# Nanobody swaps against a Caudoviricetes coil containing protein

The target is a coil containing protein from unclassified Caudoviricetes, possibly a single domain of it: MPSLYELTATKRYLKNAWIVASRINSAEGRKLADDLYKLRQDLDREIEKVQAKVNKRAEKFNPDRHPKTGHYPKFGDGGS

The starting nanobody, numbered sequentially along its chain, is: EVQLVESGGGLVQAGGSLRLSCVASGITVADSGLAWYRQPPGNERDWVATILEDLIDYADSVKGRFTVSRDNAKNTLYLQMNSLEPEDTATYYCWDFGSSIWGQGTLVTVSS

Predicted complex (target, then binder):
């Protein structure tokens, strides 16, 4: 599983690639820049997944923590 | 929903200045990848400038004359256009990469 550091670094490189691609004054350049920007947004979702796994592991290893699973949020409702 | 509304266009003499505004809703201008394009009459849209966070880039034809800025309190992107030339005549559009939404455009006419 990629680390939050690696994912965050990847997000930074996508921003730099995106801004260079946005200079390409053509329909193809616009499409490339759009694709790079959308990949950067998709990466945000992957970062959220990794962060959730990290948080869940921390909850398991906290012996003072009482169970709060009854407050389970409605993950994935609405798909959006 | 995302909406972008450009304004500030008009008729100006060569050498003059205009400031264009793009007021956004449905996105946060401070955090969005945005661009200015222009479409001269009878021509394709040309890239003018792009901004995301601390990165701003300009087409060579406008460097030194045009400046992009933001007002986060008004959720507005600006294009300051100085030393205008007749070849800057175009409809100017803002573009949001996140939603792939264009504004409706604002016409700039530069007379010699």

All structures and binding effects here are model predictions, and none is an experimental finding.

## Across the binder's CDR loops

Problem: In trial 1, might S32G+G98Y make this nanobody a weaker binder?

Solution: Yes, it is predicted to be weaker. Binder position 32 in CDR1 loses its small side chain, while position 98 in CDR3 trades flexible glycine for a large ring. Neither design settles convincingly on the target, so contacts cannot explain the loss. The starting design remains the parent sequence, the best so far and the base for the next trial.

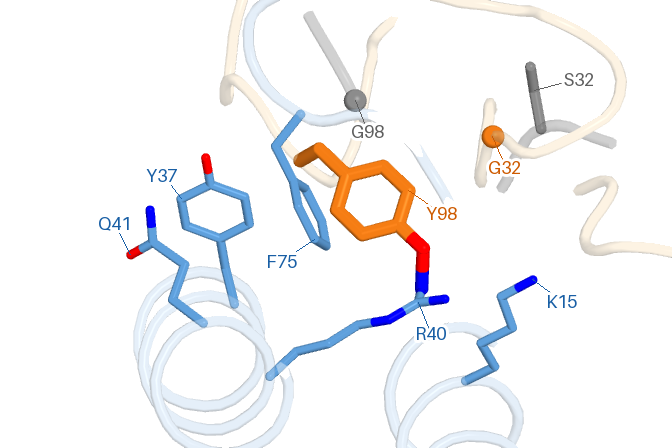
S32G+G98Y is shown with target Lys15, Tyr37, Arg40 and Gln41, with old side chains gray, new ones orange and target residues blue. Dashes in these pictures mark polar contacts in a single prediction; the text counts only contacts that most of the models share.

Problem: What verdict would you give I51F+F97W in trial 2?

Solution: Unfavourable; predicted binding goes down. The binder gains bulk at position 51 in CDR2 and a larger ring at position 97 in CDR3. Both could bury more surface, but no reliable binding arrangement emerges, and the pair is dropped.

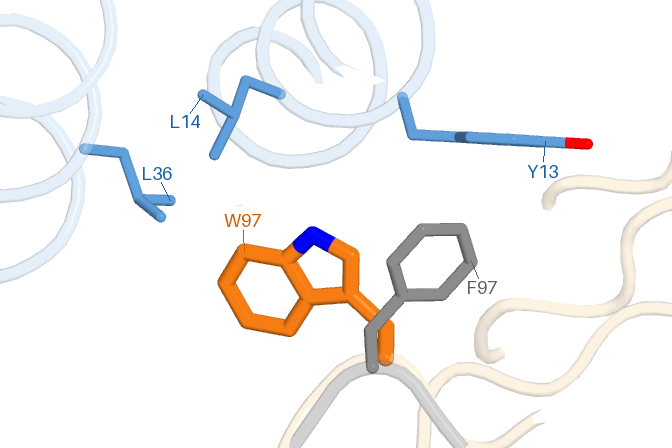
F97W is shown with target Tyr13, Leu14 and Leu36, the old binder laid onto the new pose.

Problem: Does T50E+G98D, in trial 3, sacrifice binding strength?

Solution: Yes, computed strength is sacrificed. The swaps add negative charge to the binder's CDR2 and CDR3. Although the target is rich in lysine and arginine, the model finds no dependable way to pair them with the new acids. Neither swap is kept.

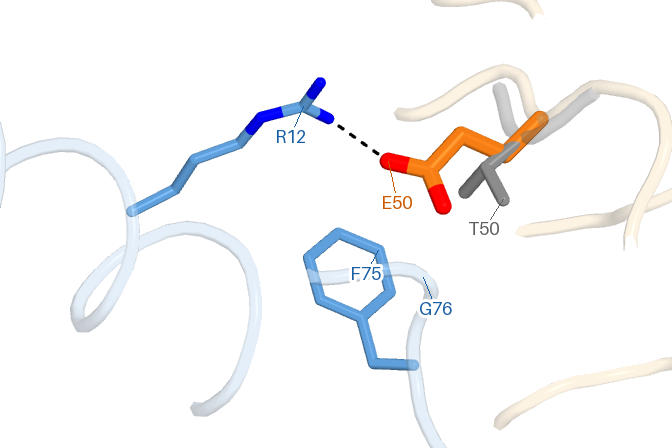
T50E is shown with target Arg12, Phe75 and Gly76, the old binder laid onto the new pose.

Problem: Could L55Y+F97M weaken binding in trial 4?

Solution: Yes, weaker binding is expected. The binder gains an aromatic ring in CDR2 and gives one up for flexible methionine in CDR3. Its placement stays uncertain, and neither swap can be blamed individually. The parent sequence stands.

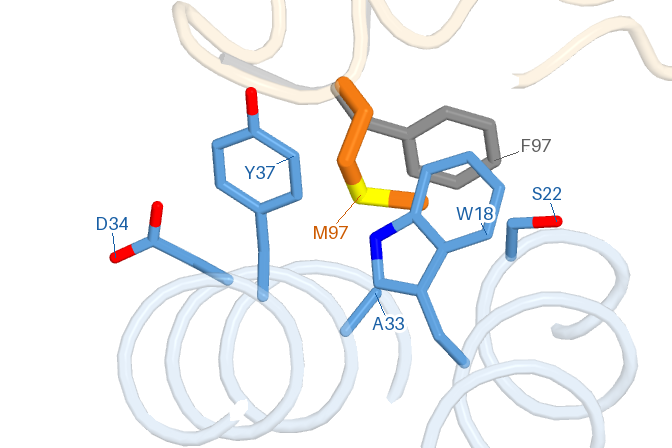
F97M is shown with target Trp18, Ala33, Asp34 and Tyr37, the old binder laid onto the new pose.

Problem: How would you judge L34F+F97L in trial 5?

Solution: Unfavourably; modelled binding falls. Leucine and phenylalanine trade places between the binder's CDR1 and CDR3, changing its shape but not its composition. There is still no trustworthy interface to interpret, and the exchange is discarded.

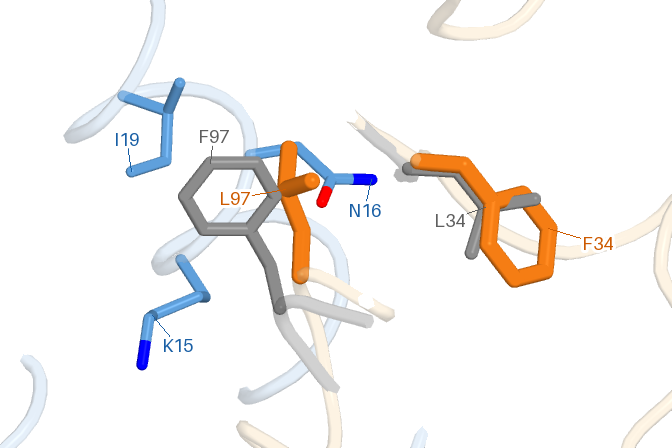
L34F+F97L is shown with target Lys15, Asn16 and Ile19, the old binder laid onto the new pose.

Problem: In trial 6, does D54Q+F97W cost binding strength?

Solution: Yes, predicted strength drops. The binder loses a negative charge in CDR2 and again carries tryptophan at position 97. Two losses with Trp97 count somewhat against it, but each includes another swap and neither has a credible pose. Nothing carries forward.

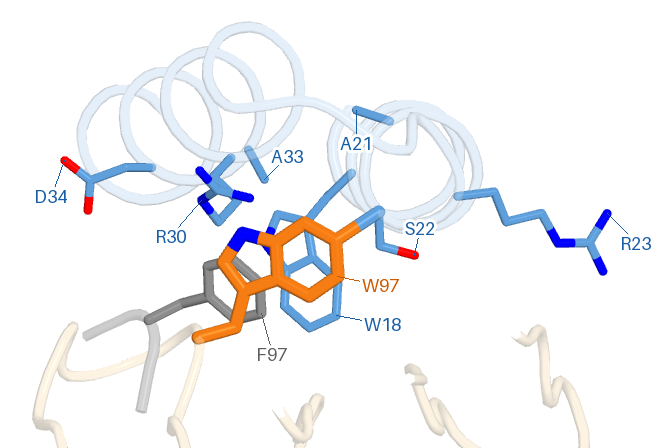
F97W is shown with target Trp18, Arg30, Ala33 and Asp34.

Problem: Would I56V+D57N make a weaker binder in trial 7?

Solution: Yes, the model predicts a weaker one. These mild CDR2 swaps shorten a hydrophobic side chain and neutralize an acid. With the binder's position unresolved, the cause is unclear, and the starting design remains the parent sequence.

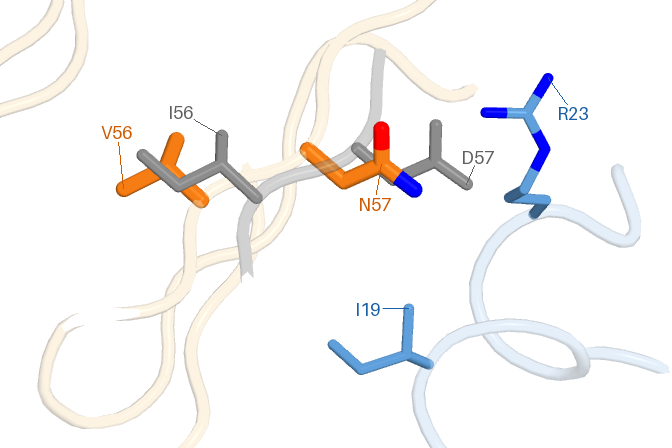
I56V+D57N is shown with target Ile19 and Arg23.

## Binder position 33 and the neighbouring loops

Problem: What is the verdict on G33A+D96S in trial 8?

Solution: Very favourable; predicted binding goes up greatly, and this becomes the parent sequence. A well-defined complex now appears. Binder Ala33 in CDR1 nestles against target Trp18 and Tyr37, while binder Ser96 in CDR3 just grazes target Asp34.

Alanine's methyl group plausibly fills a small space beside the two rings and steadies the loop. Removing binder Asp96 may also relieve repulsion from target Asp34. The swaps arrive together, so the credit cannot be divided.

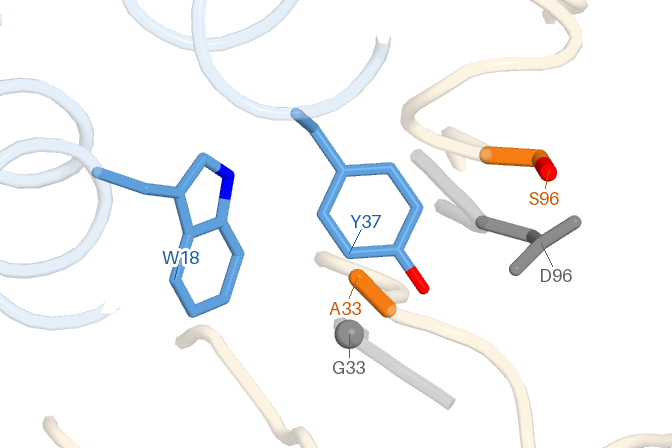
G33A+D96S is shown with target Trp18 and Tyr37.

Problem: Does A33V+L55W sacrifice strength in trial 9?

Solution: Yes, much of the computed strength goes. In the parent sequence, binder Ala33 fits against target Trp18 and Tyr37, and binder Leu55 in CDR2 rests on target Ile19. With both enlarged, the model can no longer place the binder reliably. Branched valine may overfill a space suited to a methyl group, or tryptophan may be too large at 55. Both are dropped.

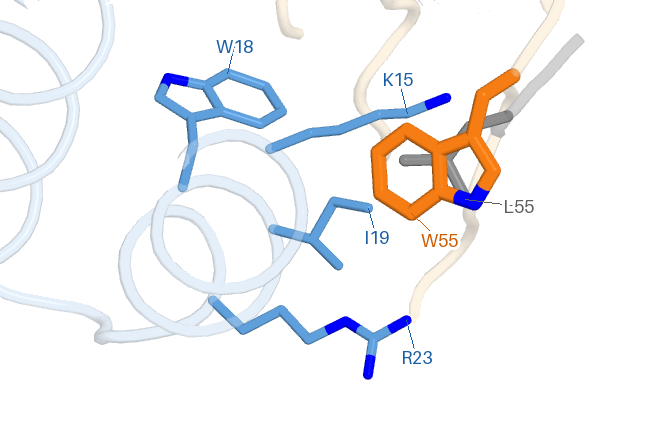
L55W is shown with target Lys15, Trp18, Ile19 and Arg23.

Problem: In trial 10, might E53D+L55Y weaken the binder?

Solution: Not weaker; it is predicted to be stronger, and both swaps join the parent sequence. Where binder Leu55 meets only target Ile19, Tyr55 lies against both Ile19 and Trp18. Next door in CDR2, binder Glu53 forms a salt bridge with target Lys15, which the shorter Asp53 only brushes.

Broader packing by the flat ring may outweigh the lost bridge, though neither swap is tested alone. Tyr55 also appears in the losing trial 4, so its value probably depends on the rest of the binder.

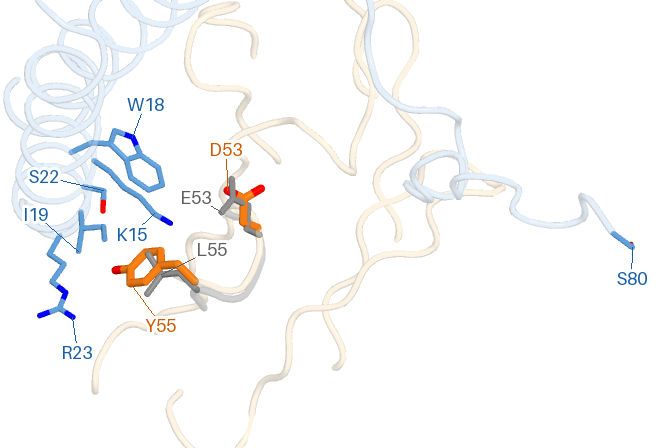
E53D+L55Y is shown with target Lys15, Trp18 and Ile19.

## CDR3 and the loops beside it

Problem: What verdict does S32L+S100H earn in trial 11?

Solution: Very unfavourable; expected binding falls steeply. Binder Ser100 in CDR3 hydrogen-bonds to target Asp34 and Lys38, while binder Ser32 makes only glancing contact with target Tyr37. The variant has no dependable pose. A small hydroxyl can both donate and accept hydrogen bonds, and histidine may be unable to match its geometry. Leu32 could also crowd the interface. Both serines stay.

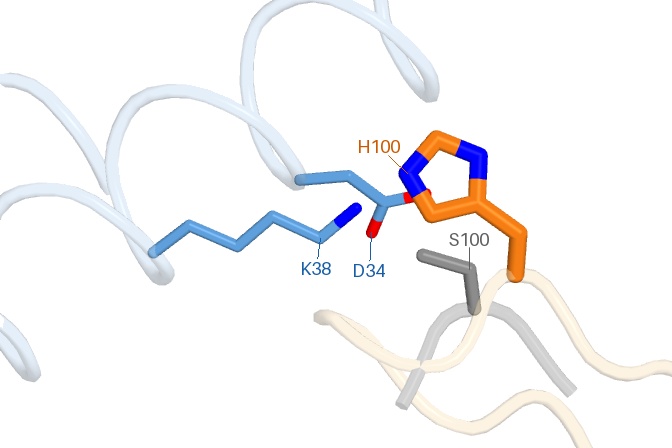
S100H is shown with target Asp34 and Lys38.

Problem: Does D57W+G98D give up binding strength in trial 12?

Solution: Yes, a great deal in the prediction. In the parent sequence, binder Asp57 in CDR2 makes a salt bridge with target Arg23, and the backbone of binder Gly98 hydrogen-bonds to target Asp34. The swaps leave the complex ill-defined. Tryptophan cannot replace the charge pairing, and an acid at 98 would probably repel target Asp34. Neither is kept.

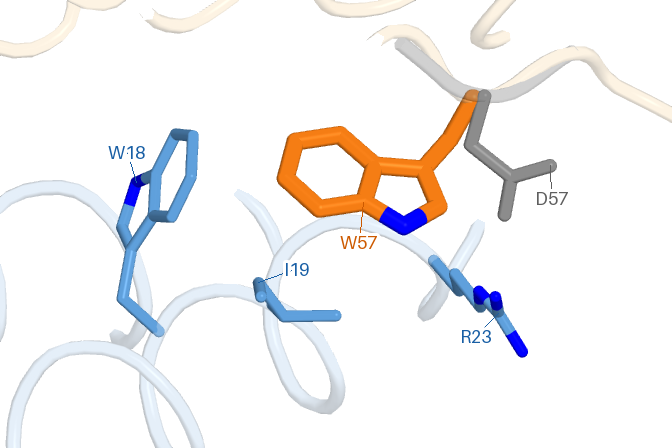
D57W is shown with target Trp18, Ile19 and Arg23, the variant laid onto the earlier design's pose.

Problem: Could L52Y+S96D make a weaker binder in trial 13?

Solution: Yes, it is modelled as far weaker. Binder Leu52 in CDR2 leans on target Trp18, and binder Ser96 sits just within reach of target Asp34. After the swaps, the binder has no clear placement. Restoring Asp96 may restore repulsion between the acids, which would fit trial 8, but tyrosine's polar tip could also be unwelcome at 52. The parent sequence is unchanged.

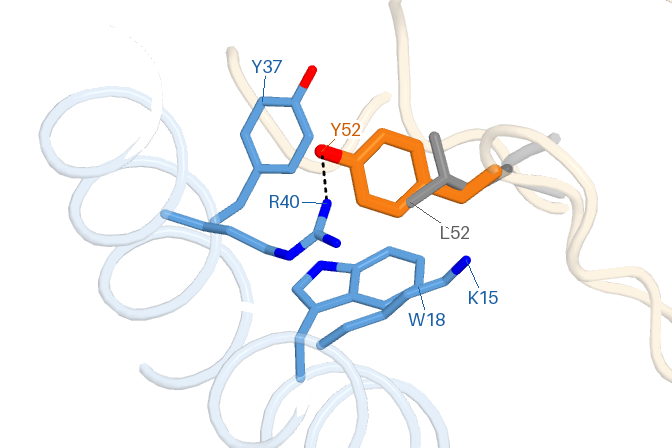
L52Y is shown with target Lys15, Trp18, Tyr37 and Arg40.

Problem: How would you rate S32F+G98H in trial 14?

Solution: Very poorly; predicted binding goes sharply down. Rings replace binder Ser32, at the edge of target Tyr37, and binder Gly98, whose backbone bonds to target Asp34. No convincing complex remains. Glycine may let CDR3 approach closely or bend in a way other residues resist, although Phe32 could be responsible too. The pair is set aside.

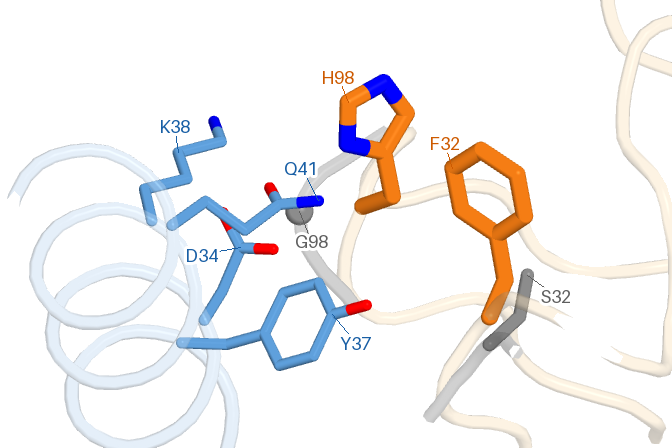
S32F+G98H is shown with target Asp34, Tyr37, Lys38 and Gln41.

## The binder residues around target Trp18

Problem: In trial 15, is strength sacrificed by L52P+G98T?

Solution: Yes, computed strength falls heavily. The packing of binder Leu52 on target Trp18 and the backbone bond from binder Gly98 to target Asp34 give way to an uncertain pose. Proline may distort CDR2, and branched threonine may hinder CDR3. Each swap restricts the backbone, and neither carries forward.

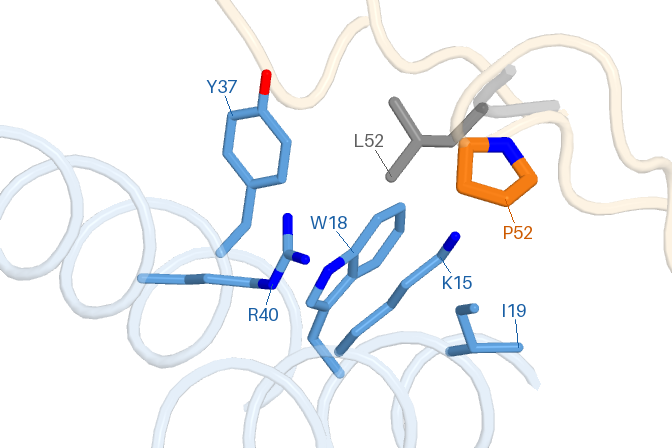
L52P is shown with target Lys15, Trp18, Tyr37 and Arg40.

Problem: Might L52F+F97Y leave the binder weaker in trial 16?

Solution: No; it is expected to be stronger, and it becomes the parent sequence. Binder Leu52 reaches only target Trp18, whereas Phe52 spreads across target Lys15, Trp18, Tyr37 and Arg40. Binder Tyr97 keeps the contacts of Phe97 with target Trp18, Ala33, Asp34 and Tyr37. Unchanged binder Asp54 also gains a salt bridge with target Lys15.

Phenylalanine plausibly suits a patch lined by rings and the hydrocarbon stems of lysine and arginine, but its share of the gain is not isolated. Its fit suggests that ring size alone does not explain trial 13.

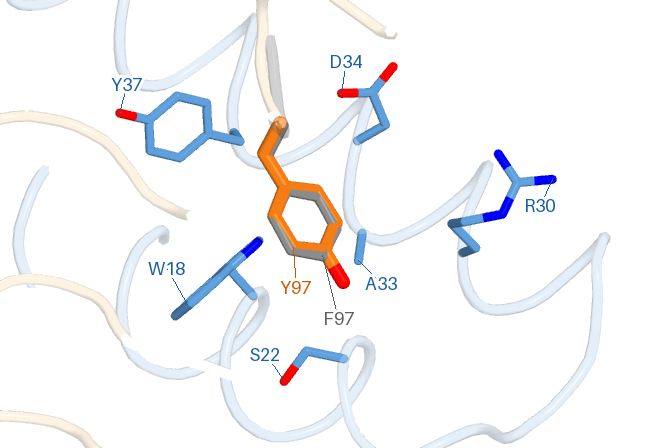
F97Y is shown with target Trp18, Ala33, Asp34 and Tyr37.

Problem: What verdict would you give T50M+Y97K in trial 17?

Solution: Strongly unfavourable; predicted binding drops a long way. Binder Thr50 in CDR2 touches target Trp18, and binder Tyr97 covers target Trp18, Ala33, Asp34 and Tyr37. The variant cannot be placed with confidence. Lysine could in principle pair with target Asp34, but it gives up a broad ring and may bury a charge. The longer Met50 may also crowd target Trp18. Both swaps are dropped.

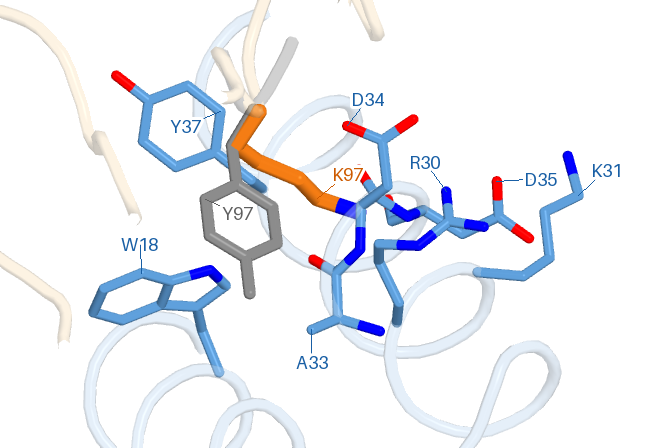
Y97K is shown with target Trp18, Ala33, Asp34 and Tyr37, the variant laid onto the earlier design's pose.

## The whole interface

The best design overall comes from trial 16 and carries G33A+L52F+E53D+L55Y+D96S+F97Y: EVQLVESGGGLVQAGGSLRLSCVASGITVADSALAWYRQPPGNERDWVATIFDDYIDYADSVKGRFTVSRDNAKNTLYLQMNSLEPEDTATYYCWSYGSSIWGQGTLVTVSS

It is predicted to bind far better than the starting design, although its modelled interface is only moderately certain.

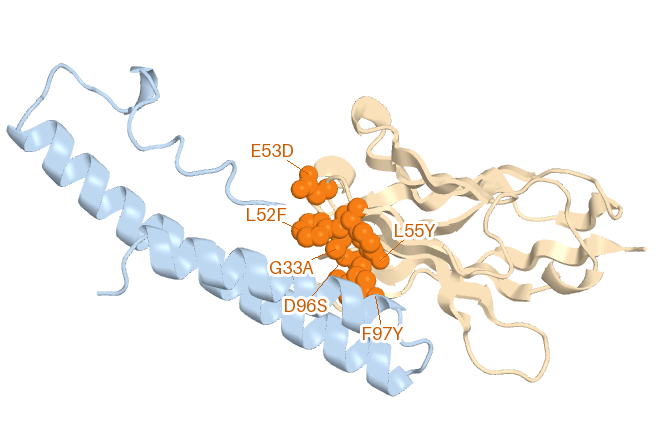
The final complex is shown with the target pale blue, the binder pale orange and side chains that differ from the start as orange spheres.

The predictions favor close packing around the target's helical Trp18 and Tyr37. Small Ala33 and aromatic Phe52 and Tyr97 on the binder contact both, while its compact Thr50 and aromatic Tyr55 add to the cover on Trp18. Binder Tyr55 also reaches target Ile19. Further along, the binder's own Tyr37, Trp95 and Trp102 lie against target Arg30, and the backbone of binder Trp47 hydrogen-bonds to target Asn25.

Around this core, the predictions favor acids facing the target's basic residues. In the final model, binder Asp53 and Asp54 both form salt bridges with target Lys15, and binder Asp57 pairs with target Arg23. Near target Asp34, small neutral residues are preferred: binder Ser96, Gly98 and Ser100, the last also bonding to target Lys38.

Since every trial pairs two swaps, the warnings for single positions are inferences. The predictions favor keeping a phenylalanine or tyrosine ring at binder position 97 and glycine at 98, where every replacement comes with a loss. They argue against acids at binder positions 96 and 98, proline at 52, removing the charge at 57, and extra bulk at 32, 33, 50 and 100.